Mutating a minibinder against a SnoaL-like protein

The target is a SnoaL-like domain-containing protein from Actinomycetes, and the sequence used here may represent just one domain of it. The binder is a 68-residue miniprotein with three helices and a loop at each end.

Target sequence: MTPAPDTDRLDALEARLESTELALASIRDQLLRATDELAILRLVAAYCPRVDSGDAEGVAELWAADGVYDVDTGVLEGHADLAGMVRGDAHQGLIAHGCGHVPGLPVVLLVGDRAVATGYTQLVVRSSRPGRYTVTRVTANRWELERRGPVDAPDRGWRVVLRTARAVTDDGEGRRLLGRSREG

Starting binder: VRFREDMGPAVKEAEELLSEMLEDYRRRRRGDDDDDDDYDDDDDGDNFFRYYEKNGLSDEELLMFFMV

The site on the target combines strands with helices. It includes a strand and loop stretch from Tyr69 to Glu77, helical residues between Asp81 and His97, and further strand residues such as His101, Leu123, Arg126 and Arg137.

All structures and binding effects here are a model's best estimates, and none has been measured. Each variant is made from the best design so far, called the template, and is compared with it.

1. L63F enlarges Leu63 in the binder's third helix, which rests against the target's Thr73 and hydrogen bonds to it through its own backbone. Adding L63F is predicted to make binding much weaker. The variant has no reliable bound arrangement, so its contacts cannot be read. A rigid aromatic ring may be too bulky for the space beside Thr73. The starting design remains the template.

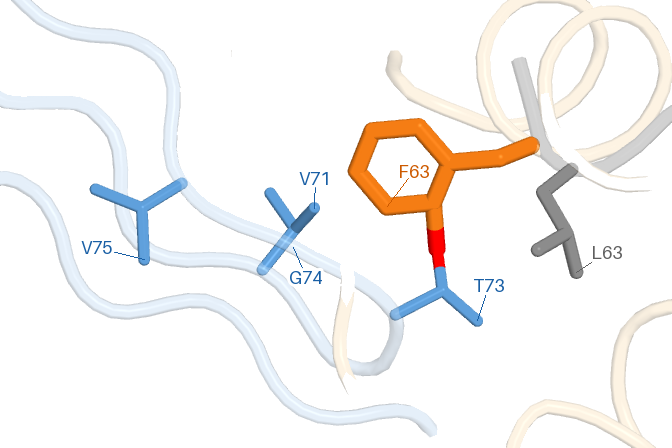
L63F near the target's Thr73, Gly74 and Val75, with the old side chain gray, the new one orange and target residues blue. Dashes in these pictures mark polar contacts in a single prediction; only those that persist from model to model count as bonds in the text.

2. V68A trims the binder's last residue, Val68, which touches the target's His101 and makes a backbone hydrogen bond to Tyr69. Once V68A is introduced, the design is expected to bind more tightly. Ala68 keeps the Tyr69 bond, adds one to the target's Tyr47, and lies against Met85 instead of His101. The smaller side chain probably lets the chain end settle where its backbone can reach both tyrosines. Other contacts shift too, including a new salt bridge from the binder's Glu13 to the target's Arg137. V68A is carried into the template.

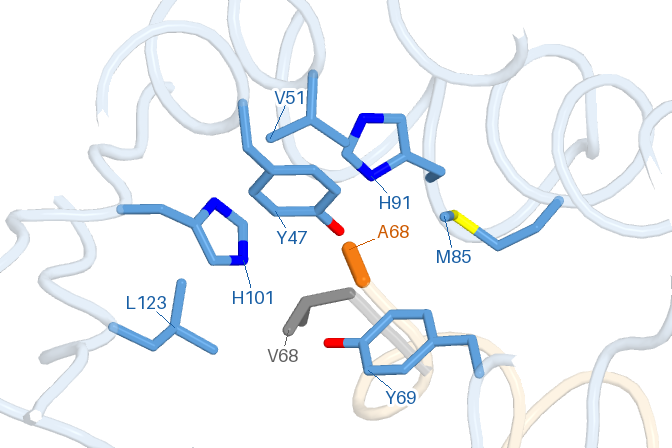
V68A among the target's Tyr47, Tyr69, Met85 and His101.

3. D44K reverses the charge of Asp44, a residue in the binder's second helix with no lasting contact to the target. In this variant, the modelled interaction is essentially unaffected. Lys44 reaches the target's Gln92, while the binder's Phe48 loses touch with that residue and its Arg27 gives up a hydrogen bond to the target's Ser128. These look like minor exchanges at the rim of the interface, and the template stands.

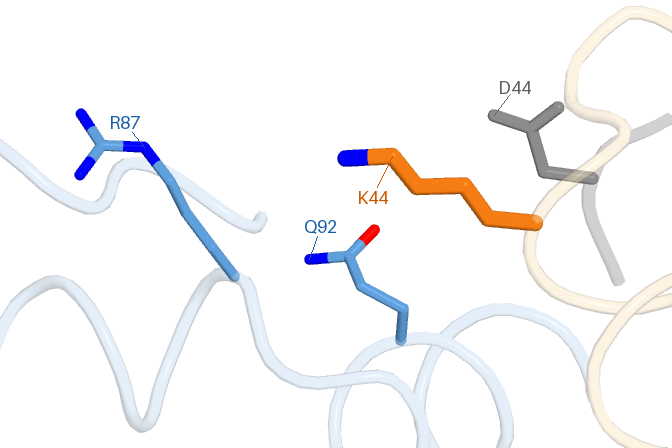
D44K beside the target's Arg87 and Gln92.

4. F66M replaces Phe66 in the binder's third helix, whose ring lies against the target's Leu123 and Arg137. Judging by the prediction, F66M seems to hurt binding badly. Met66 retains only Arg137, and among other shifts the binder's Ala68 moves from the target's Met85 toward His91. A slender, flexible side chain may brace this part of the binder less well than the ring does, though the contacts alone hardly explain so large an effect. Phe66 stays.

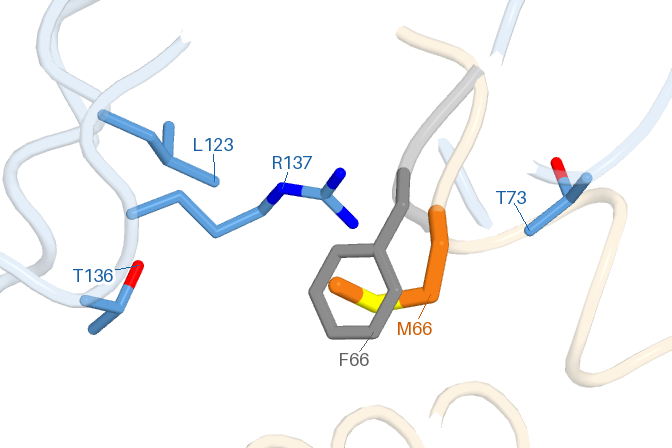
F66M with the target's Thr73, Leu123, Thr136 and Arg137.

5. D24H alters Asp24 in the binder's first helix, which forms a salt bridge with the target's Arg126 and touches His97 and Ser128. Adding D24H should leave predicted binding about the same. His24 keeps the same neighbors and meets Arg126 with a hydrogen bond and close contact in place of the salt bridge. A polar partner apparently serves here as well as a negative charge. With nothing gained, the template keeps Asp24.

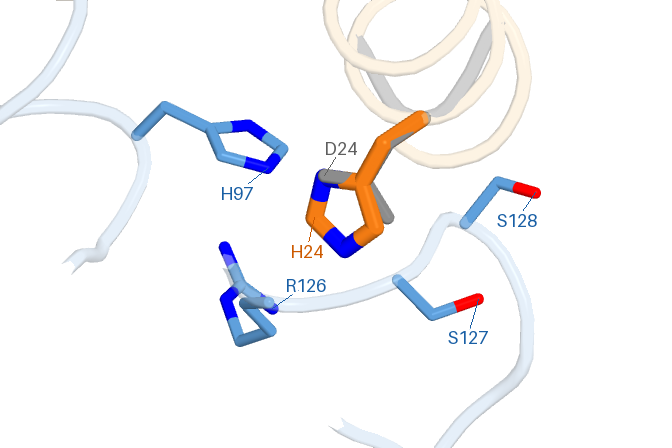
D24H near the target's His97, Arg126 and Ser128.

6. F65P puts proline in the binder's third helix in place of Phe65, which sits against the target's Ala90 and Leu94. Once F65P is introduced, the design becomes a far weaker binder in the model, and no dependable complex emerges. Proline removes a large hydrophobic surface and also lacks the backbone NH that helps hold a helix together. Either could be responsible, and this variant cannot separate them. The mutation is dropped.

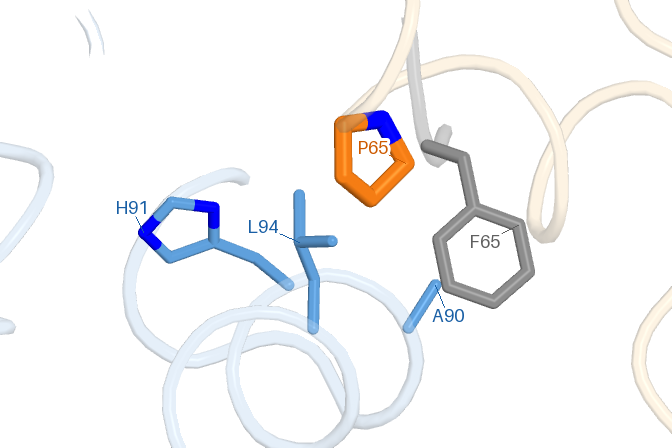
F65P next to the target's Ala90, His91 and Leu94.

7. A10S adds a hydroxyl to Ala10 in the binder's first helix, which only grazes the target's Thr73. With A10S, the computed interaction is strongly disfavored, and the binder's placement becomes uncertain. So faint a contact does not account for this. Serine is more polar and less helix-friendly than alanine, so it may disturb the binder's own packing near the interface. Ala10 is retained.

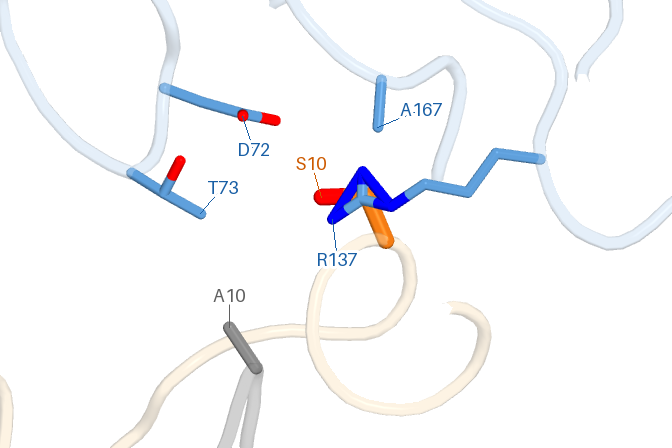
A10S overlaid on the template's pose, near the target's Asp72, Thr73 and Arg137.

8. R27E reverses the charge of Arg27 in the binder's first helix, whose side chain hydrogen bonds to the backbone of the target's Ser128. In the prediction, R27E seems not to matter for binding. Glu27 makes no persistent contact, and the binder's Phe48 slips off the target's Gln92. The bond to Ser128 is probably worth little, as is common where water can readily take a partner's place. The template is unchanged.

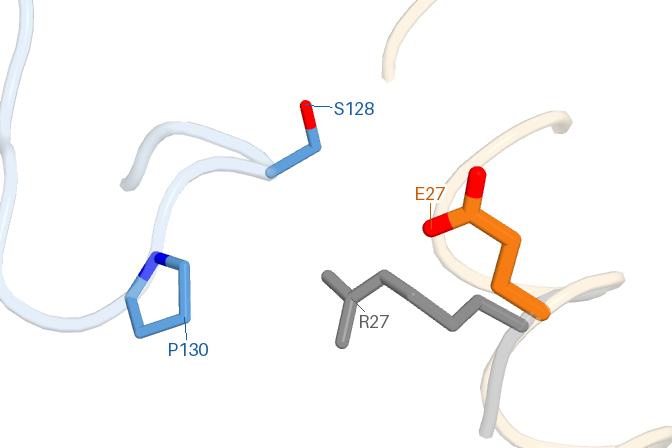
R27E beside the target's Ser128 and Pro130.

9. F49D swaps an aromatic ring for a carboxylate in the binder's second helix, where Phe49 covers the target's Gly93 and His97. Adding F49D is expected to weaken binding sharply. The model finds no trustworthy way to dock this variant. Glycine leaves an open patch on a helix that a flat ring can cover, whereas a short, charged aspartate likely covers little and is costly to strip of water. Phe49 stays.

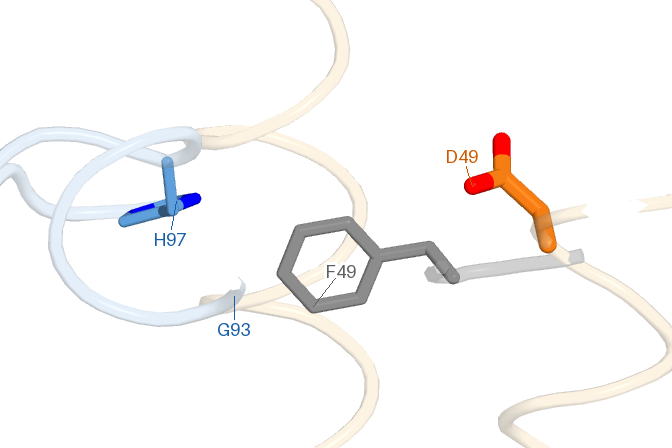
F49D superimposed on the template's pose, with the target's Gly93 and His97.

10. R27Y returns to the binder's Arg27 and its hydrogen bond to the target's Ser128 backbone, this time with an aromatic replacement. Once R27Y is introduced, predicted binding is neither appreciably tighter nor weaker. Tyr27 finds no stable partner, and the contact between the binder's Phe48 and the target's Gln92 again disappears. Since positive, negative and aromatic side chains fare alike, position 27 probably contributes little. The template keeps arginine.

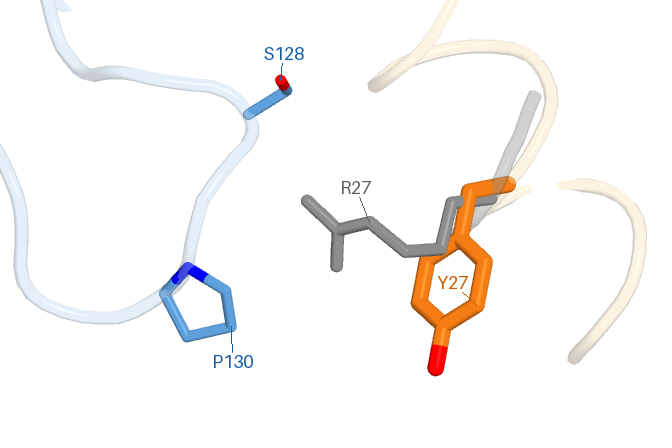
R27Y beside the target's Ser128 and Pro130.

11. Y52V shortens Tyr52 in the binder's second helix, which hydrogen bonds to the backbone of the target's Asp89. In this variant, the modelled interaction is favored. Val52 has no regular contact with the target, and the binder's Phe48 leaves Gln92, so the contacts offer no direct explanation. Removing the bulky ring may let neighboring residues seat better, or may suit the binder's own fold. Y52V joins V68A in the template.

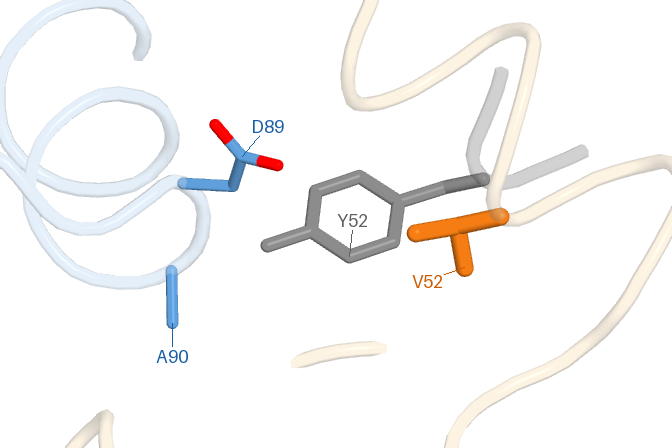
Y52V near the target's Asp89 and Ala90.

12. F48N puts a small amide in place of Phe48 in the binder's second helix, which spreads over the target's Asp89, Ala90 and Gly93. By the model's account, F48N seems to hurt binding severely, leaving no convincing bound pose. The small alanine and glycine present a shallow surface that suits a broad ring, and asparagine is probably too short and too polar to cover it. The mutation is not kept.

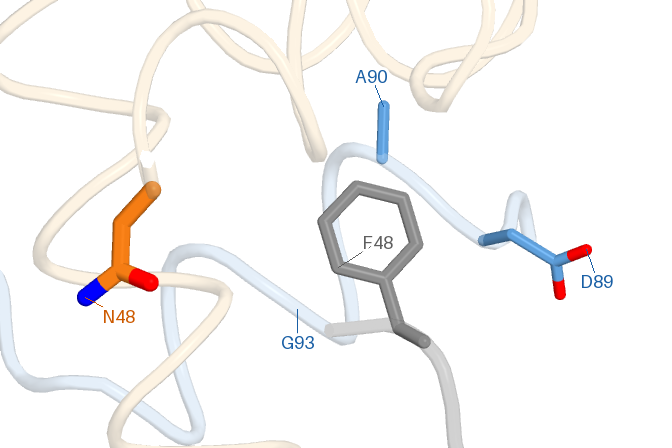
F48N laid onto the template's pose, with the target's Asp89, Ala90 and Gly93.

13. F66L revisits the binder's Phe66, which in the present template touches the target's Leu123, Thr136 and Arg137. Adding F66L should make little difference to computed binding. Leu66 holds on to Arg137 and picks up Thr73, while losing Leu123 and Thr136. Methionine also lost Leu123, so that loss alone cannot explain its poor prediction. Branched leucine may mimic the ring's compact bulk better, although the two mutations were made in different templates. Phe66 remains.

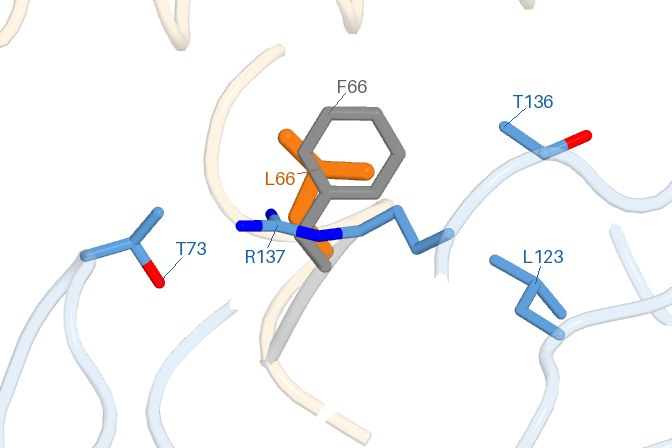
F66L with the target's Thr73, Leu123, Thr136 and Arg137.

14. V replaces F at binder position 48 in F48V, offering a smaller hydrophobic group where the ring covers the target's Asp89, Ala90 and Gly93. Once F48V is introduced, the design is predicted to bind far more weakly, with no well-defined complex. Taken with F48N, this suggests that nonpolar character is not enough and that the ring's size and reach matter. The template keeps Phe48.

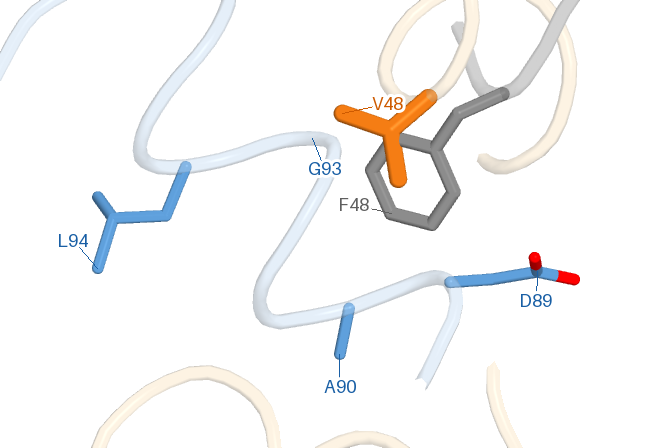
F48V facing the target's Asp89, Ala90, Gly93 and Leu94.

15. E13S removes the charge of Glu13 in the binder's first helix, which forms a salt bridge with the target's Arg137. With E13S, the predicted interaction is disfavored. Ser13 no longer engages the target, and the binder's tail loosens: Met67 parts from the target's Val71, and Ala68 from His101. The salt bridge may both attract the target and help keep the tail seated. Glu13 is retained.

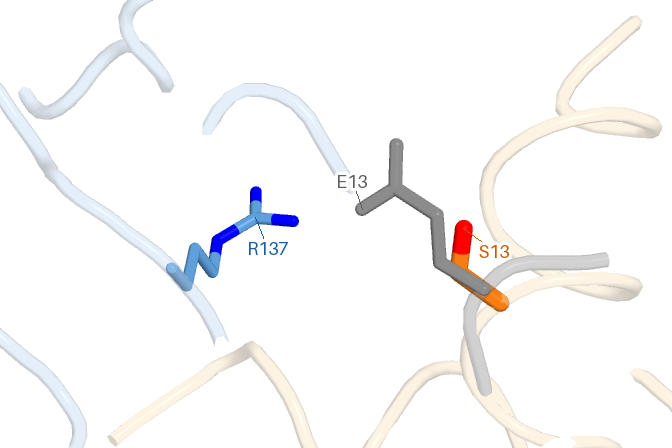
E13S opposite the target's Arg137.

16. R2A truncates Arg2 in the binder's opening loop, which pairs backbone to backbone with the target's Val75, leans on that residue, and forms a salt bridge with Glu77. In the model, R2A seems to hurt binding greatly. Ala2 preserves the backbone hydrogen bond but loses both side-chain interactions. Arginine's long stem and charged tip probably work together to fasten the loop along the target's strand. Arg2 stays.

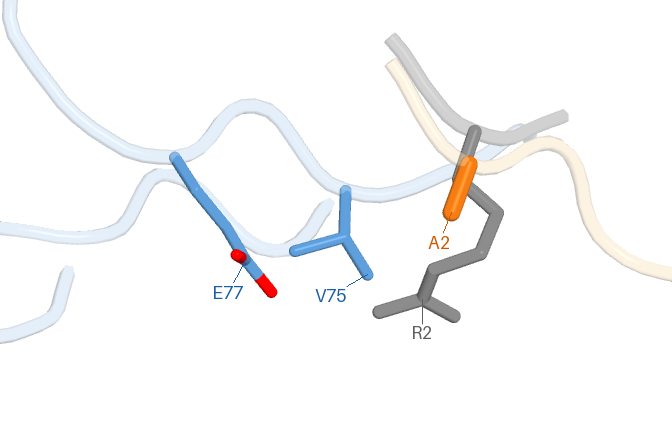
R2A alongside the target's Val75 and Glu77.

17. A68D places a charged side chain at the binder's last position, where Ala68 makes backbone hydrogen bonds to the target's Tyr47 and Tyr69 and now touches both Met85 and His101. Adding A68D is expected to make binding weaker. Asp68 keeps these contacts and adds hydrogen bonds to the target's His91 and His101, while the binder's Met67 loses the target's Val71. Burying a carboxylate may cost more than the new bonds repay, and valine's showing also suggests that space here is limited. The template keeps Ala68.

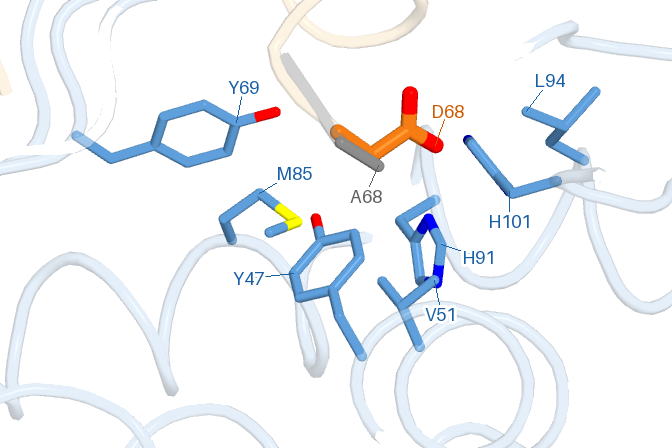
A68D among the target's Tyr47, Tyr69, Met85, His91 and His101.

18. M67K introduces a positive charge in the binder's tail, where Met67 nestles against the target's Val71, Thr73, Gly74 and Leu76. Once M67K is introduced, the design becomes a much weaker binder by prediction, and its position on the target is unresolved. Lysine is similar to methionine in length, but its charged tip would likely sit unpaired in a largely nonpolar recess. The mutation is dropped.

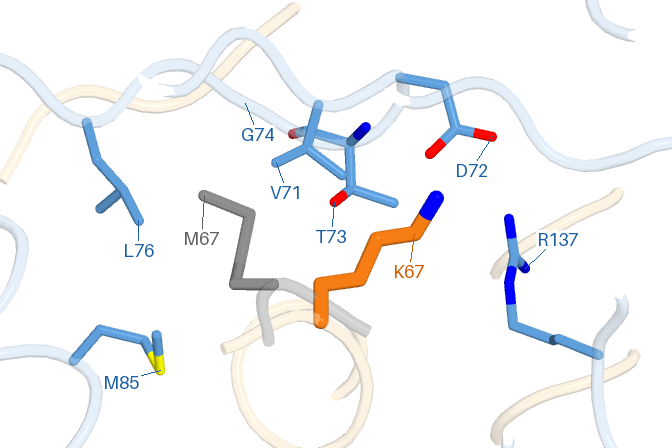
M67K placed on the template's pose, near the target's Val71, Thr73, Gly74 and Leu76.

The best design overall is Y52V/V68A. It is predicted to bind far better than the starting design, and its interface is modelled with confidence.

Final binder: VRFREDMGPAVKEAEELLSEMLEDYRRRRRGDDDDDDDYDDDDDGDNFFRYVEKNGLSDEELLMFFMA

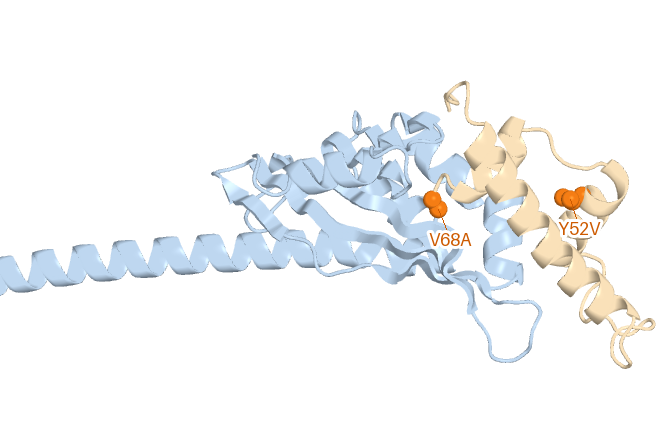
The final complex, with the target pale blue, the binder pale orange and the side chains that differ from the start as orange spheres.

For this target, the predictions favor a hydrophobic center with well-matched shapes. Phenylalanines at binder positions 48, 49 and 65 cover the target's helical surface from Asp89 to His97, and Met67 fills the recess by Val71 and Leu76. Binder position 66 accepts phenylalanine or leucine against the target's Arg137, while Leu63 and Ala10 are best left as they are beside the target's Thr73. Two charge pairs appear to support this center: the binder's Arg2 with the target's Glu77, and the binder's Glu13 with the target's Arg137.

The predictions also favor alanine at binder position 68, whose backbone reaches the target's Tyr47 and Tyr69, and valine over tyrosine at 52. Binder positions 24, 27 and 44 tolerate the changes tried. The changes to avoid are charges at 49, 67 or 68, smaller side chains at 48, proline at 65, methionine at 66, phenylalanine at 63, serine at 10, and the loss of either supporting charge pair. Extra hydrogen bonds do not by themselves bring tighter predicted binding, and how well a side chain fits appears to matter more.